Our target was a resolvase-like protein from Kribbella, possibly just one domain of it. The site of interest was a mostly helical surface, bordered by loops, where hydrophobic side chains lay among charged ones.

Target sequence: MHVPATPALGFVSMSFVRNTGELLAIRRQLKAFATEHRLQITKVYVEEPGPPSAAFDLLESLLESDGQPLVVPTLHHLAAIGHPLKIRDHLRRCTHEVLIATMPAERTC

We began with this 91-residue minibinder: MTKKEEIVAELQRQFREQLAVPGISEDSRRNTEDMLRMSKYFVGYKLDLVMVISQHFKKVKFIMAGDPPLKGNMERVLELLEELAEEIEKE

In silico complex, binder last:
Amino acid sequence: MHVPATPALGFVSMSFVRNTGELLAIRRQLKAFATEHRLQITKVYVEEPGPPSAAFDLLESLLESDGQPLVVPTLHHLAAIGHPLKIRDHLRRCTHEVLIATMPAERTC
Amino acid sequence: MTKKEEIVAELQRQFREQLAVPGISEDSRRNTEDMLRMSKYFVGYKLDLVMVISQHFKKVKFIMAGDPPLKGNMERVLELLEELAEEIEKE
């Protein structure tokens, strides 16, 4: 069995998600973005309020992976890990590109 | 043994000791288990570990607030994490 798409990870912080319906919409957005860019998101980590748990699991996956990109709905979700721009820069230094799952073809005008 | 390795070994000892505390809350147990699991990445990896250390600080603060009998243990862990961060910065 083989998968032609590049493996990727997803991350969502519930601090920026209003309800379960929005979370479902975000999951669909990440999947659509992944399909469009020939990525396969193997797992979406969802960080709940309270002590970090999904963030630890994400960091472990990144530390053990070789260059897998991380897909987020916006950079603000990285605030669950640390300062978003600093976290993006750290991940890039560790060979992990951070991709933002923007709405396709909208807002270009 | 390097200084970094010594600090990590002591962190791991502190976490294992905490897991043996009678009556430890489930939240504190899970957070301590997570910290122990992730501590293996402090040795032998060259990845920027600032993110992992920051997450450890957050868990320690959560335990101190929610489980006052563990405060002394967690204050020692904070000291070790600060020493570890300094050692990583030297490298």

Every structure and outcome here came from computation, and none was measured at the bench. Each round edited the parent sequence, meaning the best design so far, and was judged against it.

## Round 1: position 41

Tyr41Arg, in the binder's second helix, came out about level in the prediction. The starting design had no reliable placement on the target, whereas the arginine was modelled in salt bridges with target Glu60 and Glu64. Those charges were complementary, but the pairing brought no overall advantage, and the edit was not kept.

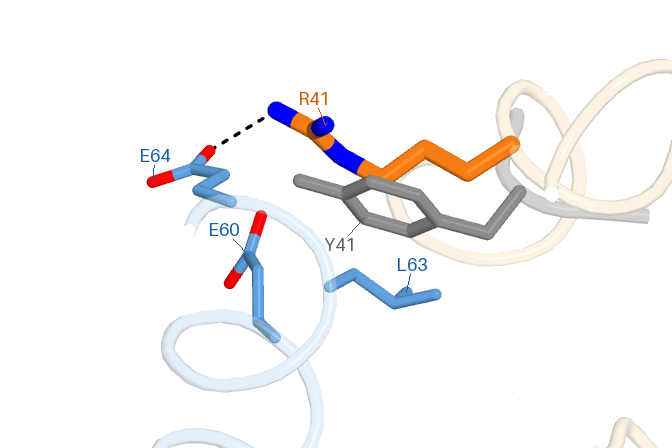
Tyr41Arg near target Glu60, Leu63 and Glu64, with the old side chain gray, the new one orange and target residues blue. Throughout, dashed lines are the polar contacts of just the one model drawn; some don't hold up in repeat predictions, and the text doesn't count them.

## Round 2: positions 41 and 59

Tyr41Val/Lys59Glu gave a poorer predicted binder. It shrank a side chain in the second helix and reversed a charge in the third. Neither design could be placed with confidence, so contacts offered no explanation.

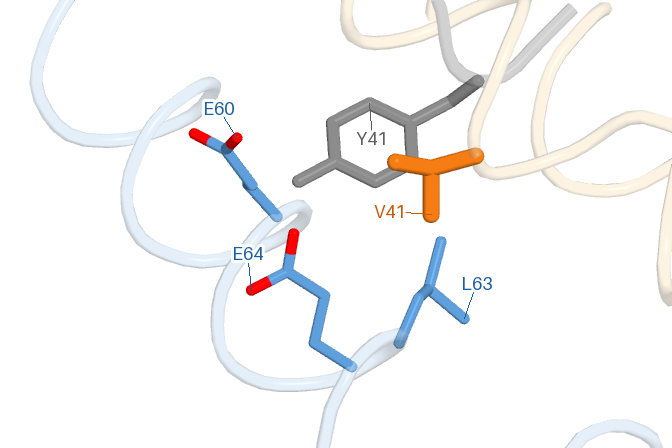
Tyr41Val, with target Glu60, Leu63 and Glu64.

## Round 3: positions 48 and 49

Asp48Tyr/Leu49Phe was predicted to be tolerated, without gain. With these neighbouring aromatic rings in its third helix, the binder's position remained uncertain, and the parent sequence stayed.

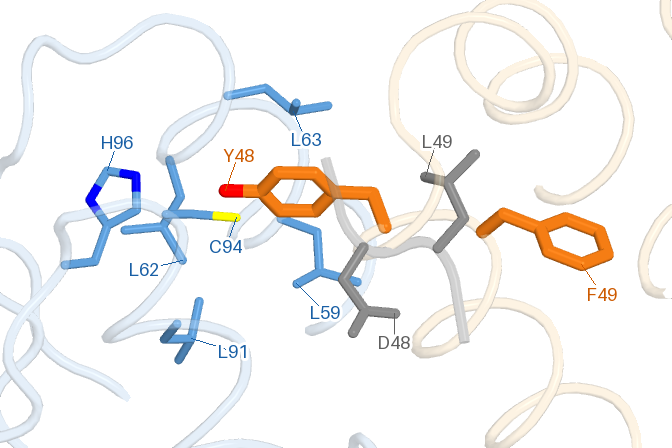
Asp48Tyr/Leu49Phe, with the old binder laid onto the new pose, near target Leu59, Leu63, Leu91 and Cys94.

## Round 4: position 55

Gln55Phe made little difference to the prediction and was set aside. Exchanging a polar amide for a hydrophobic ring at this point in the third helix left the docking as unsettled as before.

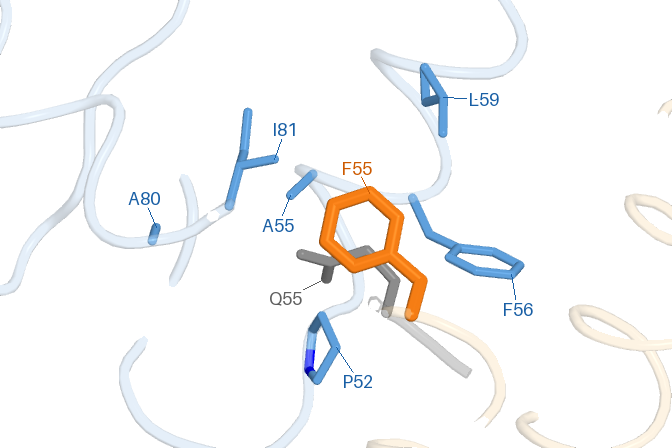
Gln55Phe, with target Pro52, Phe56, Leu59 and Ile81.

## Round 5: positions 41 and 55

Tyr41His/Gln55Ser came out behind in the prediction. Both side chains became smaller, but without a dependable structure of either complex, we could not trace the loss to a contact or to one edit.

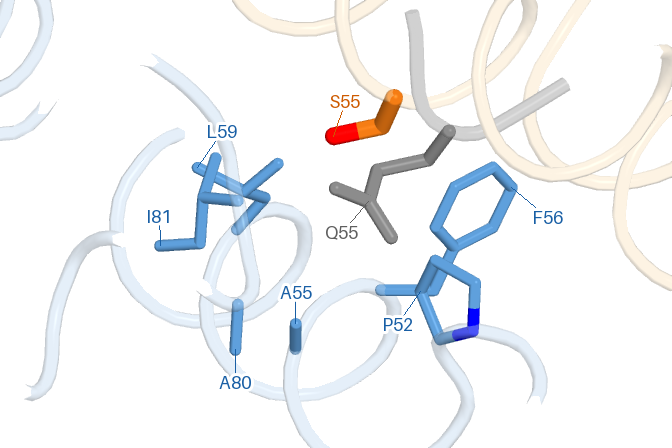
Gln55Ser, with target Pro52, Phe56, Leu59 and Ile81.

## Round 6: position 56

His56Phe, in the third helix, was predicted to be advantageous. The binder now took up a well-defined position, with its new ring resting against the target's Phe56, which happened to share its number. Phenylalanine lacks histidine's polar nitrogens, so it was probably easier to bury against this hydrophobic surface. Location seemed to matter, since a phenylalanine one residue earlier had brought no benefit. This design became the parent sequence.

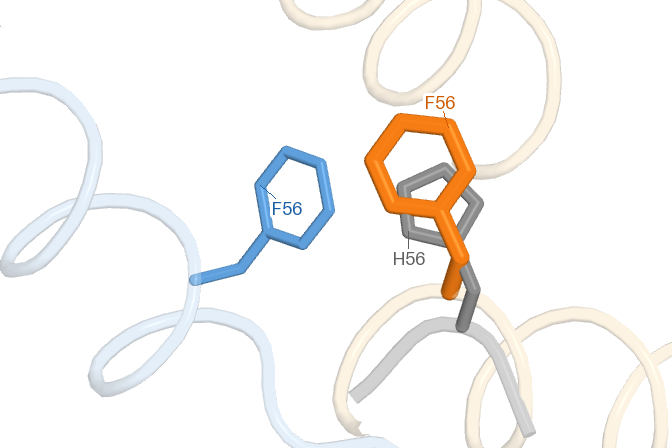
The binder's His56Phe edit beside target Phe56.

## Round 7: positions 34 and 41

Asp34Asn/Tyr41Arg fell far behind in the prediction. In the parent sequence, binder Asp34 touched target Phe56 and sat near the like charge of target Asp57. Binder Tyr41 lay against target Leu63 and hydrogen-bonded to target Glu64. After the edits, no reliable arrangement remained. Losing the tyrosine's contacts may have contributed, although arginine had been tolerated in the starting design, and this round could not separate the edits.

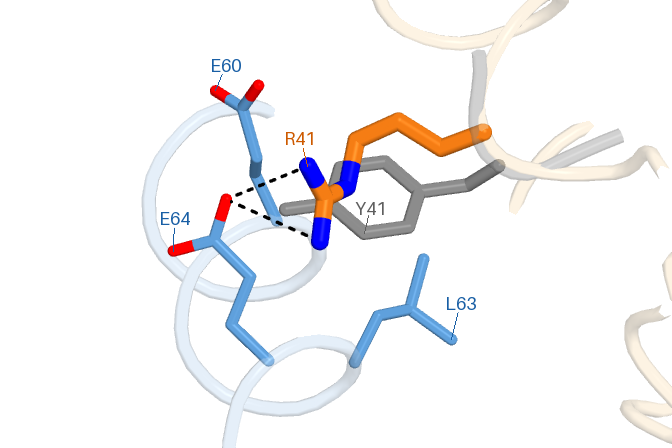
Tyr41Arg, with target Glu60, Leu63 and Glu64.

## Round 8: positions 54 and 58

Ser54Trp/Lys58Leu, in the third helix, was predicted to be severely damaging. Binder Ser54 had only grazed target Ile81, while binder Lys58 had leaned on target Pro52 and hydrogen-bonded to the backbone of target Ala80. The edited binder lost its defined position. Tryptophan may have been too bulky, and leucine's side chain could not supply that hydrogen bond, so either might have been responsible.

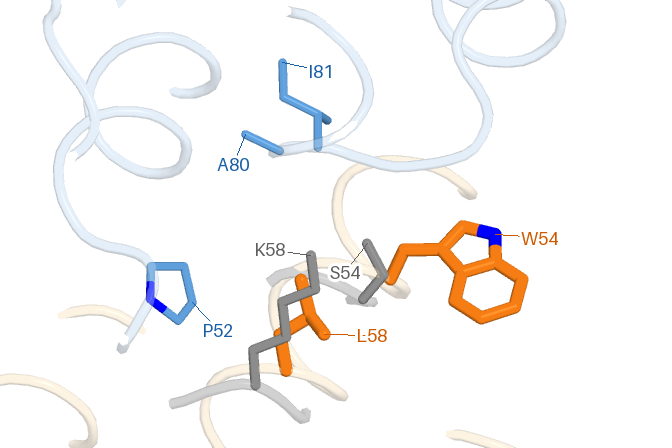
Ser54Trp/Lys58Leu, with target Pro52, Ala80 and Ile81.

## Round 9: positions 47 and 52

Leu47Val/Val52Trp, also in the third helix, yielded a poorer predicted binder. Shortening residue 47 preserved contact with target Leu63 but gave up target Cys94. The tryptophan pressed against target Leu59 and Leu63, which binder Val52 had scarcely reached.

Elsewhere, binder Tyr41 gained packing and a hydrogen bond with target Glu60, binder Gln55 met target Ile81, and binder Asp34 no longer sat close to target Asp57. Most of this sounded helpful, so the contacts did not readily explain the result.

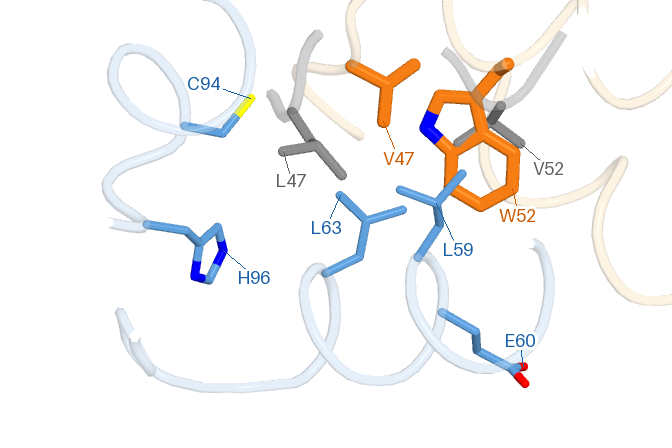
Leu47Val/Val52Trp, with target Leu59, Leu63 and Cys94.

## Round 10: positions 38 and 52

With Met38His/Val52Met, the design came out behind in the prediction. Binder Met38, in the second helix, had rested on target Phe56 and Glu60, and binder Val52 had brushed target Leu59 and Leu63. Afterwards the docking was uncertain. A rigid, polar histidine may have suited that surface less well than a flexible methionine, though the edit at 52 could also have mattered.

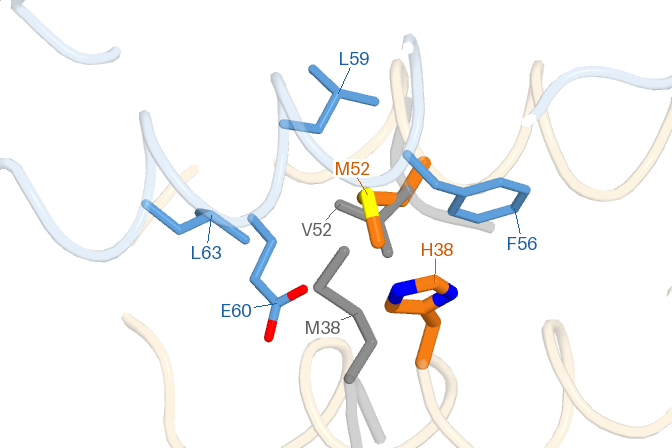
Met38His/Val52Met, with target Phe56, Leu59, Glu60 and Leu63.

## Round 11: position 58

Lys58Glu was predicted to be damaging. Glutamate still touched target Pro52, but the hydrogen bond to the backbone of target Ala80 disappeared. Binder Met51 also lost contact with target His90, while the like charges of binder Asp34 and target Asp57 moved apart. Lysine can donate a hydrogen bond to a backbone carbonyl, unlike the side chains of glutamate or leucine, which offered a plausible reading of both variants at 58.

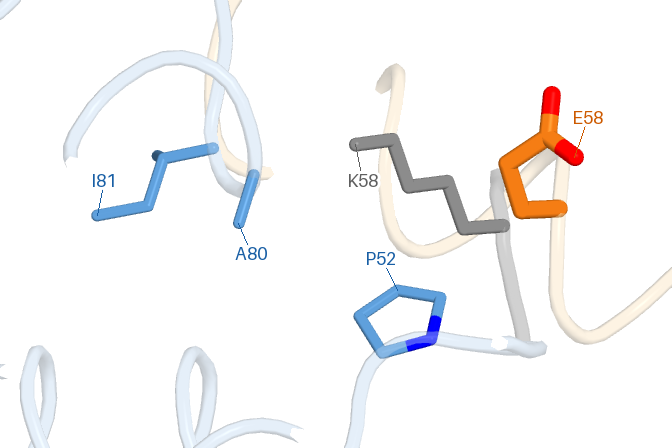
Lys58Glu, with target Pro52, Ala80 and Ile81.

## Round 12: position 38

Met38Leu produced a poorer predicted binder. Leucine met target Phe56 and Glu60 just as methionine had, so the contacts alone gave no reason. Perhaps an unbranched chain fitted here more comfortably than either a branched leucine or the earlier histidine ring.

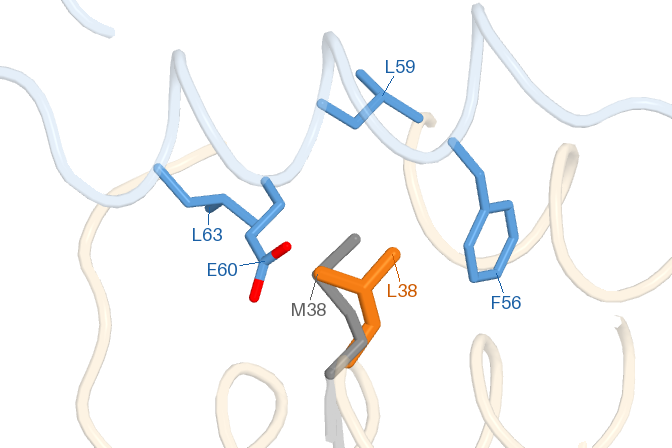
Met38Leu, with target Phe56, Leu59, Glu60 and Leu63.

## Round 13: position 37

Arg37Lys, in the second helix, came out far behind in the prediction. The arginine had lain against target Glu60 and formed a salt bridge with it; with lysine, the binder could no longer be placed reliably. The charge was unchanged, which suggested that arginine's reach, or its broad hydrogen-bonding guanidinium group, was what mattered.

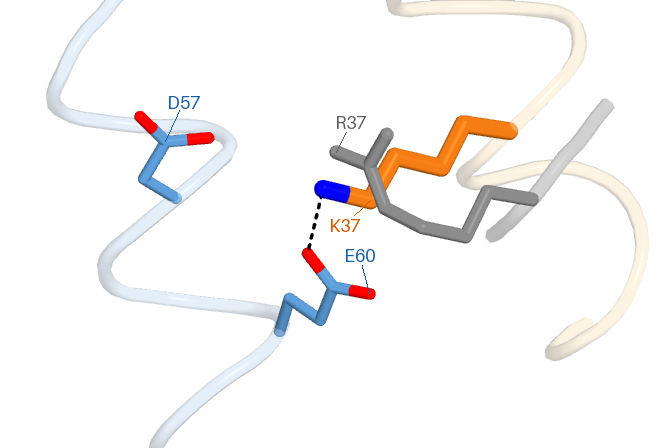
Arg37Lys, with target Asp57 and Glu60.

## Round 14: positions 34 and 49

Asp34Asn/Leu49Gln came out far ahead in the prediction and became the parent sequence. Binder Asn34 kept the contact with target Phe56 without holding a negative charge beside target Asp57. Binder Leu49 had had no consistent partner, whereas glutamine hydrogen-bonded to the backbone of target Leu63 and touched target Cys94.

The binder also shifted. Its Asp27 reached target Pro51, and its Tyr41 left target Leu63 to pack and hydrogen-bond with target Glu60. Its Met51 drew away from target Leu59 and Ile87. Reduced repulsion and a new backbone anchor were both plausible benefits, but neither edit was tried alone, and Asp34Asn had also been part of the large loss in round 7.

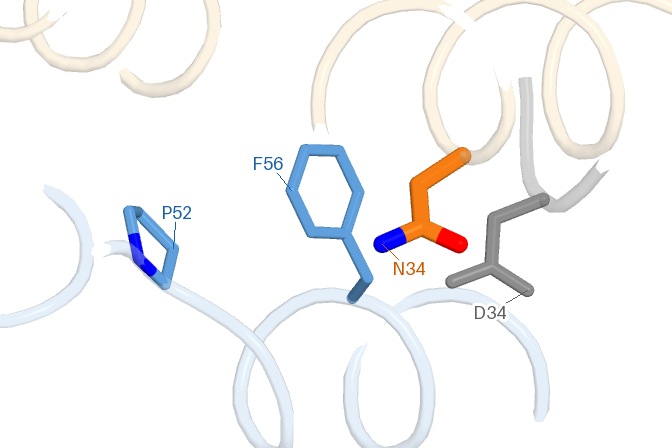
Asp34Asn, with target Pro52 and Phe56.

## Round 15: position 59

Lys59Met was predicted to be tolerated, with no advantage, and was not carried forward. Methionine retained the packing against target Ala80 and Ile81 but lost lysine's hydrogen bond to the backbone of target Ala79. That bond therefore seemed dispensable when a long side chain still covered the surface.

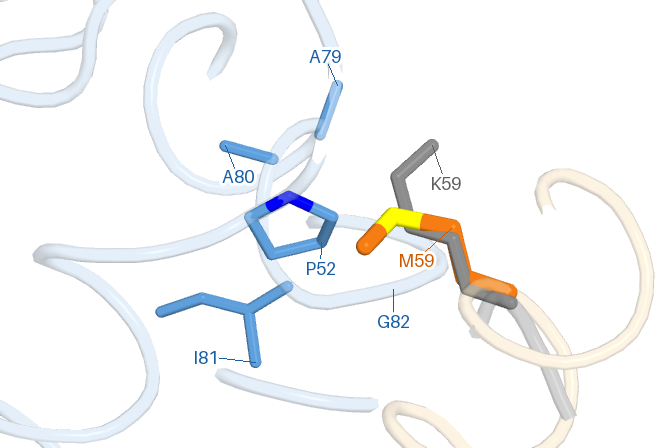
Lys59Met, with target Ala79, Ala80 and Ile81.

## Round 16: position 41

Tyr41Asn finished about level in the prediction, leaving the parent sequence in place. Tyrosine had hydrogen-bonded to target Glu60 and touched both it and target Glu64. Asparagine instead packed and hydrogen-bonded with Glu64, and binder Tyr45 gained a hydrogen bond to the same glutamate. The new polar contacts may have compensated for the old.

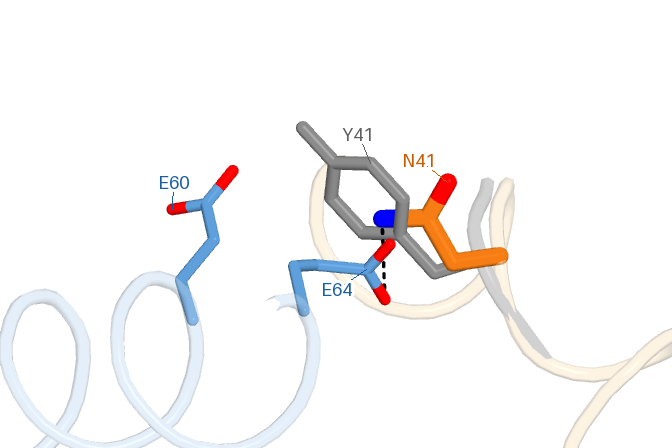
Tyr41Asn, with target Glu60 and Glu64.

## What the predictions favored

The best design carried Asp34Asn/Leu49Gln/His56Phe. It was a far better predicted binder than the start, with a confidently modelled interface.

Its sequence was: MTKKEEIVAELQRQFREQLAVPGISEDSRRNTENMLRMSKYFVGYKLDQVMVISQFFKKVKFIMAGDPPLKGNMERVLELLEELAEEIEKE

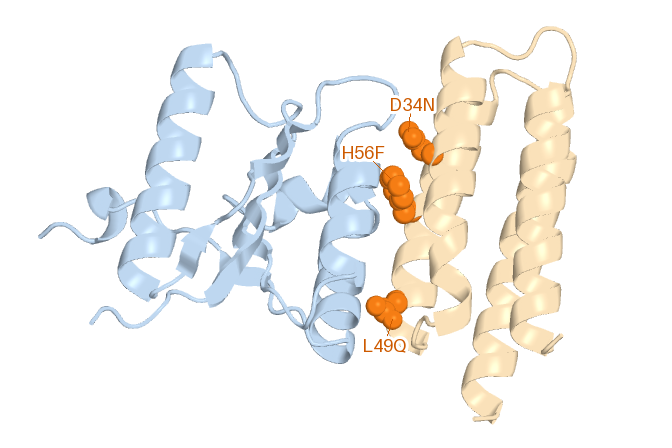
The final complex, with the target pale blue, the binder pale orange and side chains differing from the start as orange spheres.

So what did this target want? At the centre, the predictions favored hydrophobic side chains from the binder's second and third helices. Binder Phe56, the only edit to improve the design on its own, ended up among target Pro52, Ala55, Phe56, Leu59 and Ile81. Flexible binder Met38 covered target Phe56, Leu59 and Glu60, and compact binder Val52 met target Leu59, Ile87, His90 and Leu91.

Around that centre, they favored well-matched polar groups. In the final model, binder Arg37 formed salt bridges with target Asp57 and Glu60, and binder Asp48 paired with target Arg93. Neutral amides at binder positions 34 and 49 were favored together, and lysine beat glutamate at 58. There was more freedom at 41, where asparagine could replace tyrosine, and at 59, where methionine could replace lysine.

The predictions argued against even the conservative-looking Arg37Lys and Met38Leu. They also disfavored the pairs that enlarged binder residue 52 or 54, although those effects were never isolated, and they suggested caution about putting a negative charge beside target Asp57.